Interviewer: The target is a stress-response A/B barrel domain-containing protein from Clonostachys.

Target sequence: MAANQHVYHIILIKTKPSTTSIQIDEWAAVAKSNVGKIPGLLSSRIGTPQAPLSTARTKGYEVGVVMIFESAQALADFGKNPIHELSAKLSKEFAEDRLAFDFFDMPLSC

Starting nanobody, numbered sequentially: QVQLVETGGGLVQAGGSLRLSCAASGNTSNIFMMGWYRQAPGKQRELVAAILKYGTIFYADSVQGRFTISRDNAKNAVYLQMNSLTPEDTAVYFCNAVALIANPSAPPAAYWGQGTQVTVSS

Backbone model:
């Protein structure tokens, strides 16, 4: 049991050419609202690159997500939680591709 | 700052229909989603249907084609028409509203009604 280690869940999304700002706004609001509804989801940060942040190295990914879960079990439970369905369905409508990257924060020796 | 009042629950025979209503009052200007969740005994609360600010509608797979959500913007109210009910639809149904708050980095605020019981007998 991987108790007590927070998981950083990173999602990068390439959007379909037809994607509207309304689709992204609605999805982001719903996805952020899952904090407090889904056990073990500690935070959700969502955004798009804005000046002065460069897009030169984004490789076509236009939306960034950082979620923090209290444990690996919480992340697994999140994927099965029926409350997650709305945000998952909304992103499916505009996502051309998704990159997912999960990690535990690397401990430093003291 | 948002109060939600549900009505319309009750006991109904399988195959029957019910219509749930939820009216929002208070500081309603920043609501971007209203919807219905349900919770059966021993199960997780699940989203049933939602309607978003710009008209996007969602239904859970288990209710698609049988339930219809609608909205009256003038009254800040949403309705859930539930047709072809089965005993598996028995649950407490909760109205939910989600509103943006002044701090854009904070999670949106969620408001819940007290719930209304729907019981479908076989």
């Amino acid at each position: 049991m991987a108790a007590n280690q927070h998981v950083y869940h990173i999602i990068l999304i390439k959007t379909k050419p037809s994607t509207t700002s309304i689709q992204i706004d609605e999805w982001a609001a719903v996805a952020k609202s899952n904090v407090g509804k889904i056990p073990g989801l500690l935070s959700s940060r969502i955004g798009t690159p804005q000046a002065p942040l460069s897009t030169a190295r984004t490789k076509g990914y236009e939306v960034g997500v950082v979620m923090i879960f209290e444990s690996a079990q919480a992340l697994a439970d999140f994927g099965k939680n029926p409350i997650h369905e709305l945000s998952a369905k909304l992103s499916k409508e505009f996502a051309e591709d998704r990159l997912a990257f999960d990690f535990f924060d690397m401990p430093l020796s003291c | 700052q948002v109060q939600l009042v549900e009505t319309g629950g009750g006991l109904v025979q399988a195959g029957g229909s019910l219509r749930l209503s939820c009216a929002a009052s208070g500081n309603t200007s920043n609501i971007f989603m209203m919807g219905w969740y349900r919770q059966a005994p021993g199960k997780q609360r699940e989203l049933v249907a939602a309607i978003l600010k710009y008209g996007t509608i969602f239904y859970a797979d288990s209710v698609q084609g049988r339930f219809t959500i609608s909205r009256d913007n003038a009254k800040n109210a949403v309705y859930l028409q539930m047709n072809s009910l089965t005993p598996e639809d028995t649950a407490v149904y909760f109205c939910n509203a989600v509103a943006l708050i002044a701090n854009p980095s904070a999670p949106p605020a969620a408001y819940w009604g007290q719930g209304t019981q729907v019981t479908v007998s076989s």

Designer: Every structure and effect described here comes from computer prediction, not from measurement.

Interviewer: Would Y54F/A106Q likely compromise the binder's hold on the target?

Designer: Unlikely; the predicted hold stays about the same. In CDR2, Phe54 lies against the target's Ile22 and Glu26 as tyrosine does and keeps the backbone hydrogen bond to Glu26, so the hydroxyl seems dispensable. Position 106 in CDR3 makes no lasting contact either way. The starting design remains the parent.

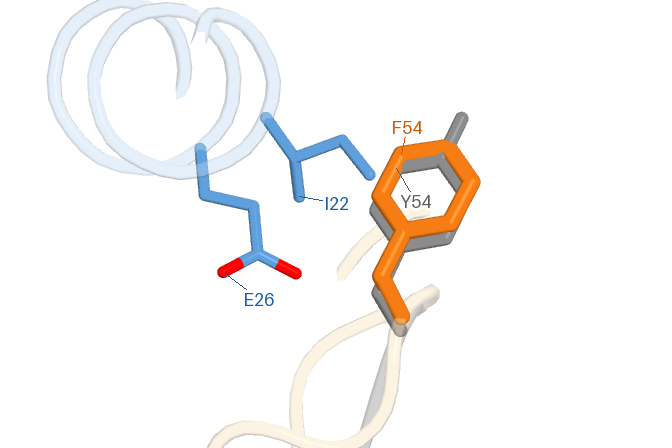
Y54F beside the target's Ile22 and Glu26, with the old side chain gray, the new one orange and target residues blue. Here and below, any dashes link polar atoms that lie close in one sampled model; the text goes by what most predictions agree on, which may be fewer bonds.

Interviewer: Up, down or flat: predicted binding after T56V/F58Y/P108G?

Designer: Down, by prediction, and the swaps are dropped. In the parent, CDR2's Thr56 hydrogen-bonds to the target's Glu26, Phe58 rests on its Glu85, Leu86 and Lys89, and CDR3's Pro108 meets its Lys32 and Ser33. Valine lacks the hydroxyl and glycine loosens a loop, but the variant cannot be placed reliably, so the cause stays open.

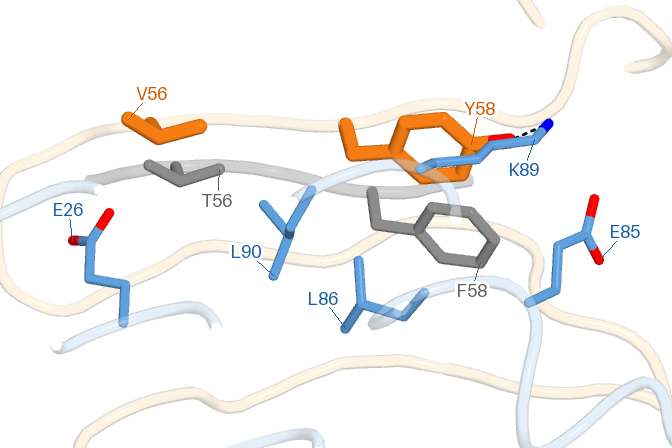
F58Y and T56V with the target's Glu26, Glu85, Leu86 and Lys89.

Interviewer: Is A50G/V98I tolerated without loss of predicted affinity?

Designer: No, predicted affinity falls, and the parent stays. Ala50 in CDR2 only grazes the target's Leu86, as Val98 in CDR3 does its Ser33 and Lys37. Such faint contacts don't explain the loss, and the variant gives no trustworthy complex to inspect.

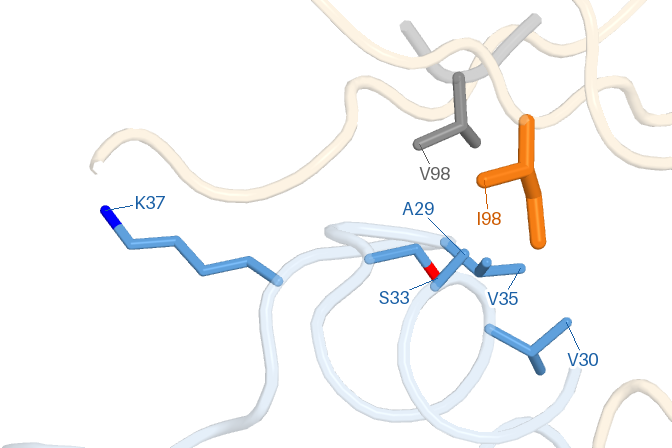
V98I near the target's Val30, Ser33 and Lys37.

Interviewer: Is the M33F variant predicted to bind less well than the parent?

Designer: No, better binding is predicted, and it becomes the parent. This CDR1 position touches the target's Leu86 with either side chain, and the binder's framework Tyr37 now also leans on the target's Lys37. A broad, rigid ring may cover the hydrophobic leucine better than flexible methionine does here.

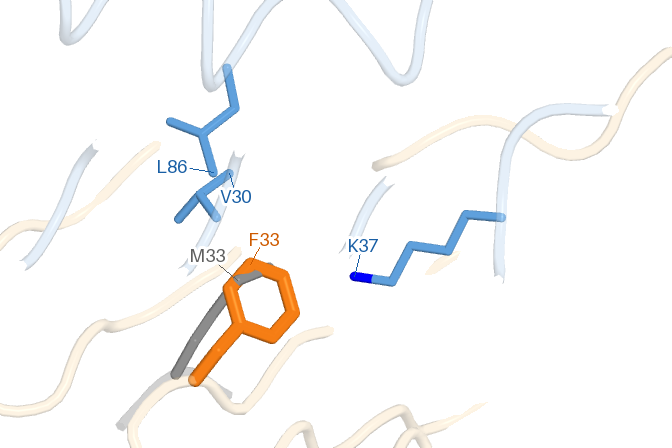
M33F among the target's Val30, Lys37 and Leu86.

Interviewer: Is K53R likely to loosen the hold?

Designer: No, the predicted hold stays about the same, so the parent is unchanged. Lys53 in CDR2 just brushes the target's Glu26, and arginine finds no steady partner. The positive charge is preserved, at a position that seems peripheral.

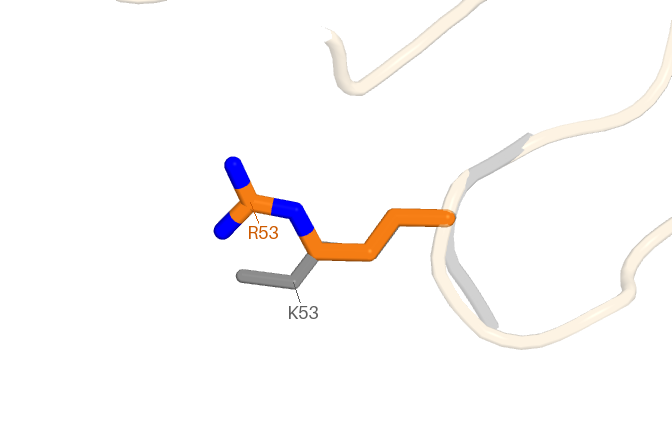
K53R, with no target residue close enough to be drawn.

Interviewer: Which way does modelled binding go with F33S/L52Y/P104T?

Designer: Sharply down in the prediction, with no dependable binding mode, so the swaps are discarded. The parent's Phe33 covers the target's Leu86, CDR2's Leu52 sits against its Glu26, and CDR3's Pro104 skims its Lys32. Serine removes hydrophobic surface, tyrosine may crowd its site and threonine may relax the loop, but their effects can't be separated.

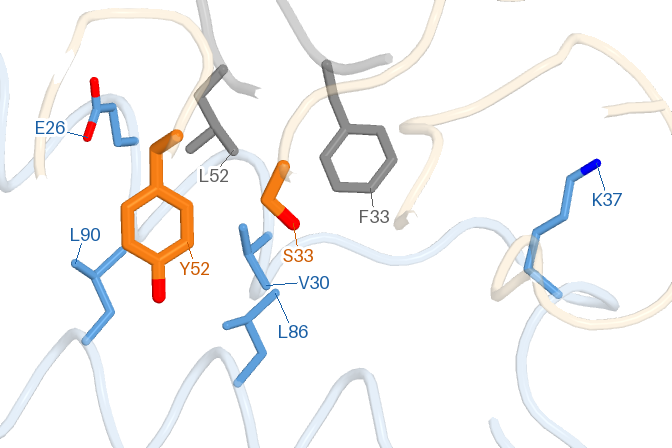
L52Y and F33S with the target's Glu26, Val30, Leu86 and Leu90.

Interviewer: Can the binder take P107I without losing computed affinity?

Designer: Yes, predicted affinity is essentially unchanged, and the parent stays. Isoleucine takes over proline's nonpolar contact with the target's Val35, while the binder's Pro104 gains a backbone hydrogen bond to the target's Lys32. This CDR3 position apparently doesn't require the proline ring.

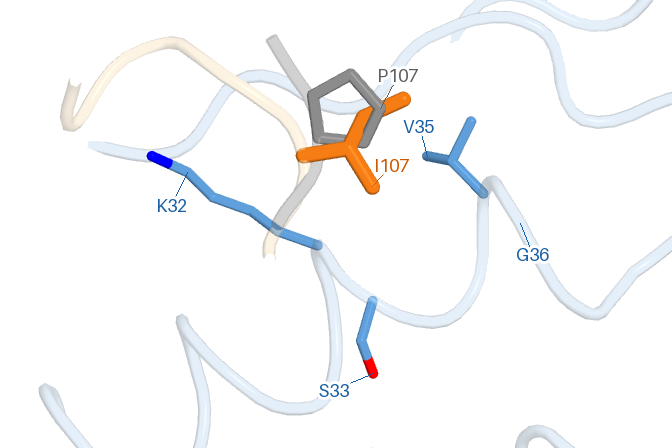
P107I near the target's Lys32, Ser33 and Val35.

Interviewer: Next door, is P108L expected to bind less well?

Designer: Yes, weaker binding is predicted, and it isn't kept. Pro108 nestles against the target's helix at Lys32 and Ser33, whereas the leucine variant has no convincing fit. Leucine may suit that partly polar surface poorly or alter the loop's shape, though that is inference.

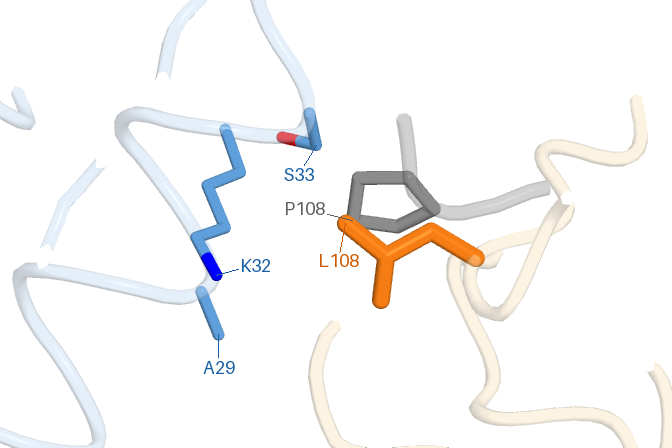
P108L beside the target's Ala29, Lys32 and Ser33.

Interviewer: Would Y54R/V98D compromise the hold?

Designer: Unlikely; the hold is predicted to tighten, and this becomes the parent. Val98 merely rests on the target's Ser33, whereas Asp98 hydrogen-bonds to it and forms a salt bridge with Lys37 in a target loop. Arg54 keeps tyrosine's contact with the target's Ile22 but loses those with Glu26, and the binder's Pro104 adds a backbone hydrogen bond to the target's Lys32. The new charge pair is a plausible cause, although the swaps arrive together.

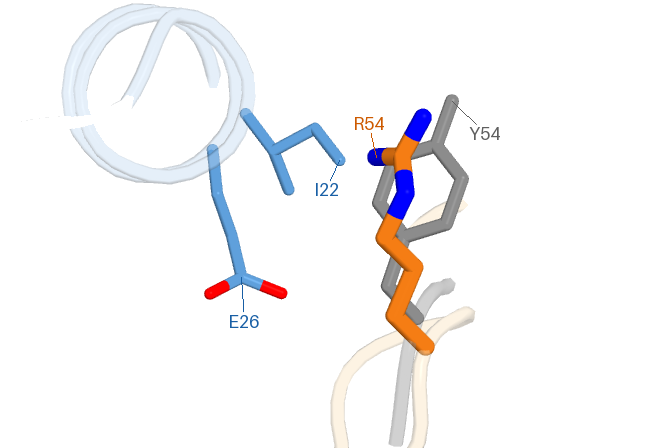
Y54R with the target's Ile22 and Glu26.

Interviewer: And F33M/F58H/A99V: up, down or flat?

Designer: Up, as computed, and all three are carried forward. The restored Met33 touches the target's Val30, where phenylalanine touches Leu86. His58 keeps the ring contact with the target's Glu85 and Leu86, with more polarity beside the acid. Position 99 in CDR3 has no stable contact before or after. No single swap can be credited, and phenylalanine's earlier advantage at 33 may depend on its neighbors.

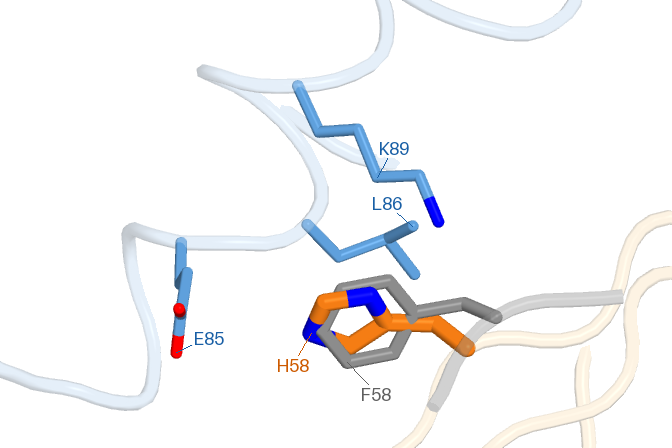
F58H against the target's Glu85, Leu86 and Lys89.

Interviewer: Is L52Q tolerated?

Designer: Yes, with predicted affinity unchanged, so the parent keeps leucine. Leu52 touches the target's Glu26 and Val30; glutamine gives up Val30 but hydrogen-bonds to the Glu26 backbone. The binder's Arg54 gains a salt bridge with Glu26, while its Phe32 slips off Val30. Polar gains seem to offset nonpolar losses.

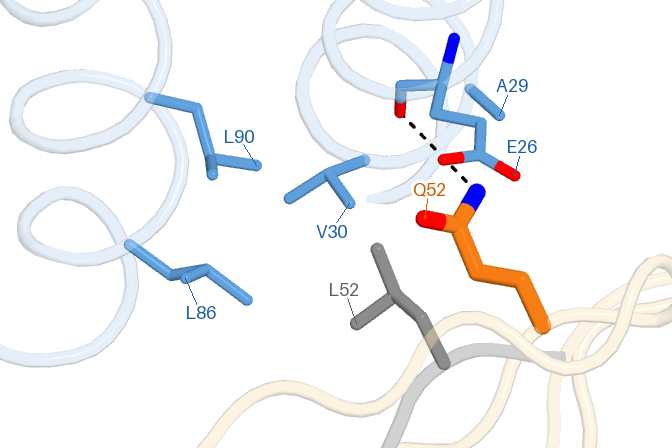
L52Q among the target's Glu26, Val30, Leu86 and Leu90.

Interviewer: Is weaker binding predicted for F32T?

Designer: Yes, weaker binding is predicted, and the swap is dropped. Phe32 in CDR1 spans Ala29 and Val30 on the target's helix, while threonine hardly reaches Ala29. The binder's Met33 and Leu52 lose Val30 too. New contacts elsewhere, including a salt bridge from the binder's Asp61 to the target's Lys89, apparently can't make up for uncovering that hydrophobic patch.

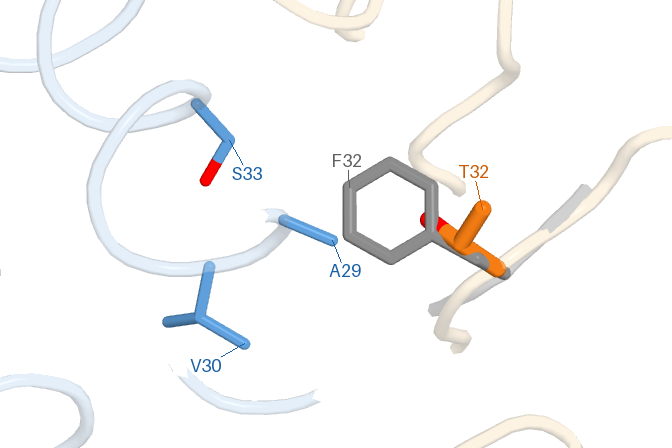
F32T facing the target's Ala29, Val30 and Ser33.

Interviewer: Would H58Y be expected to weaken the grip?

Designer: Probably not; the predicted grip is much the same, and histidine stays. Tyrosine keeps the contacts with the target's Glu85 and Leu86 and adds a hydrogen bond to Glu85, perhaps worth little where water competes. This suggests Tyr58 wasn't by itself the trouble in T56V/F58Y/P108G, though that parent differs.

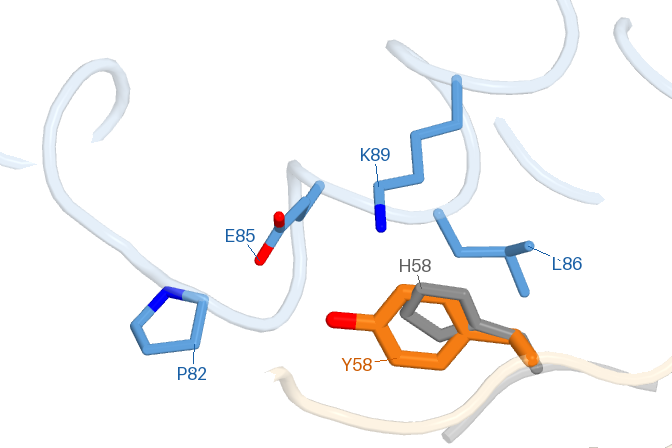
H58Y with the target's Pro82, Glu85, Leu86 and Lys89.

Interviewer: Does S105G move computed binding up or down?

Designer: Neither; the prediction is flat, and the parent stands. Ser105 in CDR3 makes a backbone hydrogen bond to Arg45 on a target strand, and glycine leaves only a glancing contact. That bond seems to contribute little.

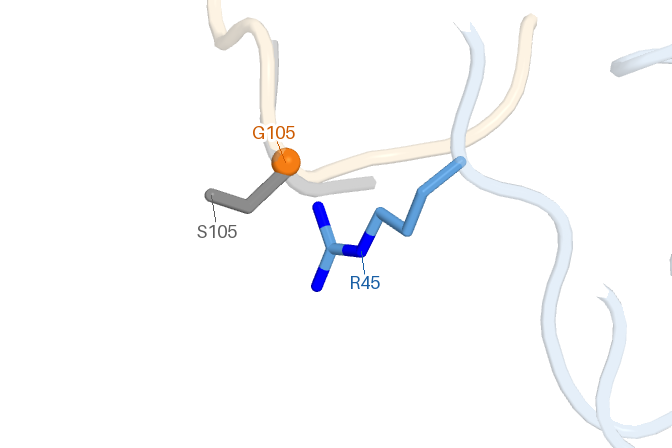
S105G beside the target's Arg45.

Interviewer: Is D98S tolerated without loss of modelled affinity?

Designer: No, predicted affinity drops, so aspartate stays. The salt bridge to the target's Lys37 gives way to a hydrogen bond from neutral serine. Since this swap comes alone, it is good evidence that the negative charge matters.

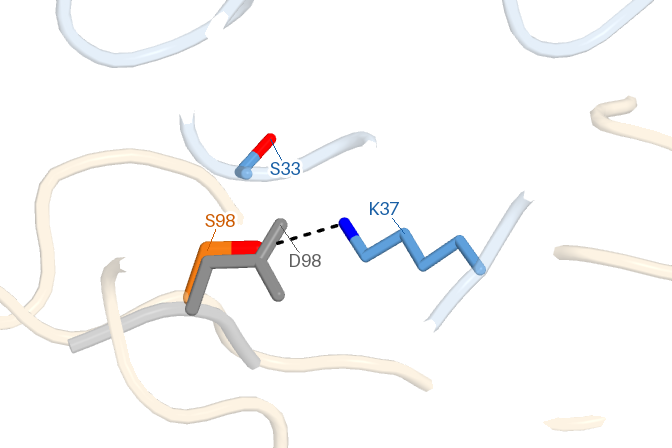
D98S with the target's Ser33 and Lys37.

Interviewer: Is A50K/S105W/P108R predicted to bind less well than the parent?

Designer: No, comparable binding is expected, and the swaps aren't kept. Lys50 reaches the target's Leu86, which alanine only grazes, and hydrogen-bonds to its Ile83 backbone. Trp105 trades the target's Arg45 for a broad surface including Ile24, Ala28 and Ile46, plus a backbone hydrogen bond to Lys32. Arg108 keeps proline's contact with Lys32 but not Ser33. Meanwhile the binder's Tyr37 loses the target's Lys37, and its Pro107 loses Val35, so gains and losses may cancel.

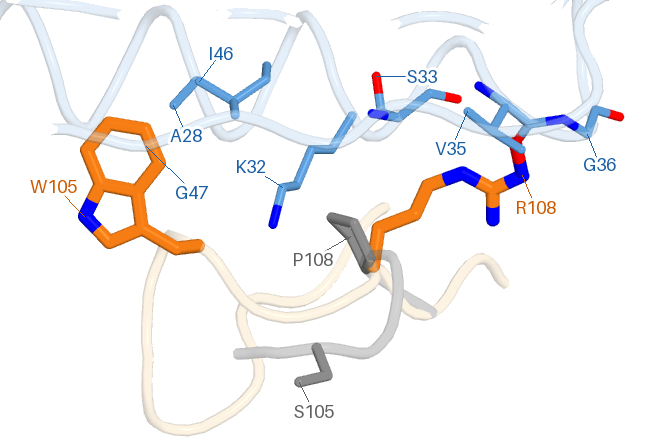
S105W and P108R near the target's Ala28, Lys32, Ser33 and Ile46, with the old binder laid onto the new pose.

Interviewer: Would F32Q/L52A/S105D likely compromise the hold?

Designer: Yes, severely by prediction, and the parent stays. No credible complex emerges. The parent's Phe32 covers the target's Ala29 and Val30, its Leu52 meets Glu26 and Val30, and its Ser105 backbone bonds to Arg45. Removing both hydrophobic side chains around Val30 is a plausible cause, consistent with F32T, but aspartate's share is unknown.

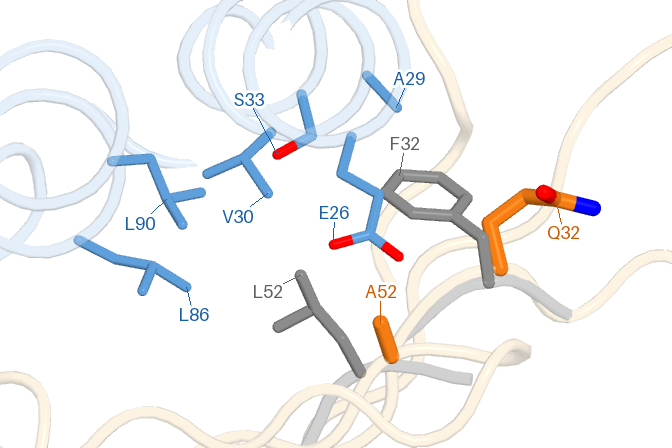
L52A and F32Q with the target's Glu26, Ala29, Val30 and Leu86.

Interviewer: Up, down or flat for A50L?

Designer: Up in the prediction, making it the parent. Leucine settles onto the target's Leu86, which alanine scarcely reaches. The binder's Leu52 joins it there, and its framework Leu47 gains the target's Pro82 and Ile83, although its Tyr37 lets go of the target's Lys37. The longer side chain probably fills a gap, as Lys50 also seemed to, but without bringing a charge.

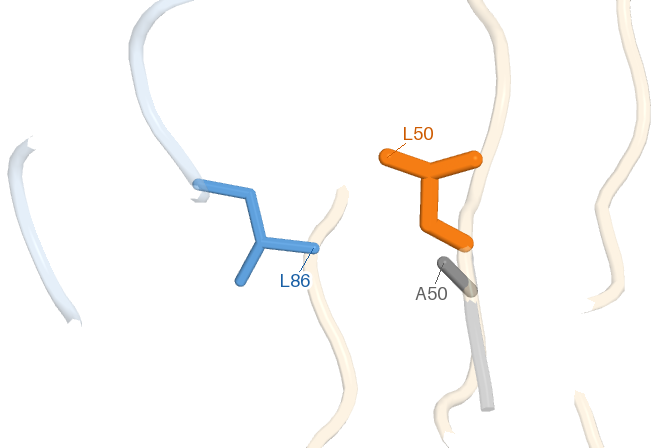
A50L against the target's Leu86.

Interviewer: On this parent, is S105G tolerated?

Designer: Yes, predicted affinity again holds level, and serine stays. Here both residues only skim the target's Arg45, so there is little to lose.

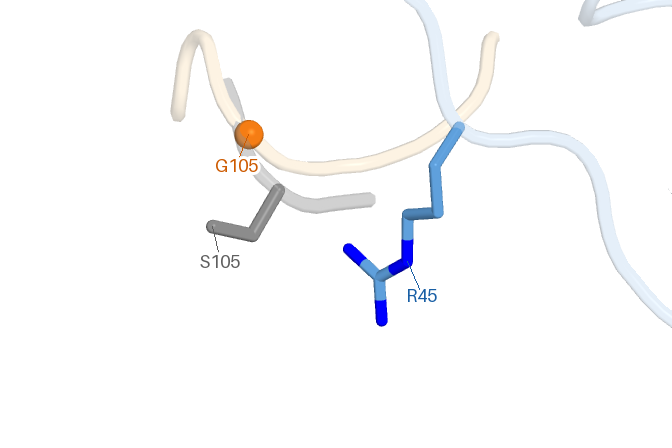
S105G near the target's Arg45.

Interviewer: Which design comes out best overall?

Designer: The parent carrying A50L/Y54R/F58H/V98D/A99V, with position 33 back at methionine. It is predicted to bind far better than the start, with a confidently modelled interface.

Its sequence: QVQLVETGGGLVQAGGSLRLSCAASGNTSNIFMMGWYRQAPGKQRELVALILKRGTIHYADSVQGRFTISRDNAKNAVYLQMNSLTPEDTAVYFCNADVLIANPSAPPAAYWGQGTQVTVSS

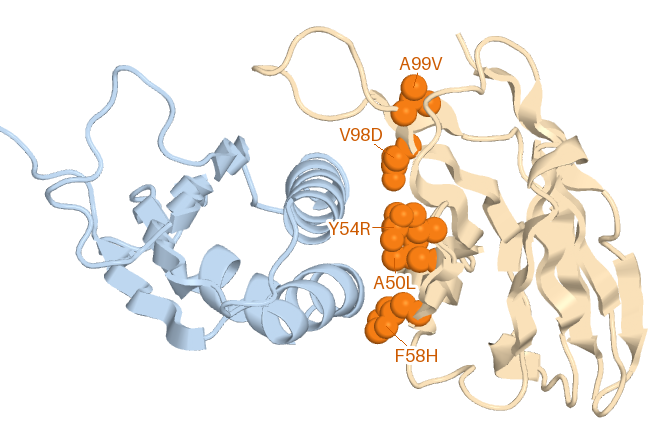
The whole final complex, with the target pale blue, the binder pale orange and side chains that differ from the start as orange spheres.

Interviewer: What does this target want from a binder?

Designer: The predictions favor hydrophobic cover for its helices and a negative charge for the nearby loop. That means a large nonpolar side chain like Phe32 over the target's Ala29 and Val30, leucine at binder position 50 against its Leu86, and Asp98 paired with its Lys37. In support, the binder wants methionine or phenylalanine at 33, leucine or glutamine at 52, and a ring at 58 over the target's Glu85 and Leu86. Proline is the safest choice at 108, while 53, 105 and 107 appear more forgiving.

The predictions argue against a small polar residue at 32, neutralizing Asp98, leucine at 108, and combined swaps that strip hydrophobic bulk from CDR1 while reshaping position 52. Extra hydrogen bonds alone bring no reliable predicted gain.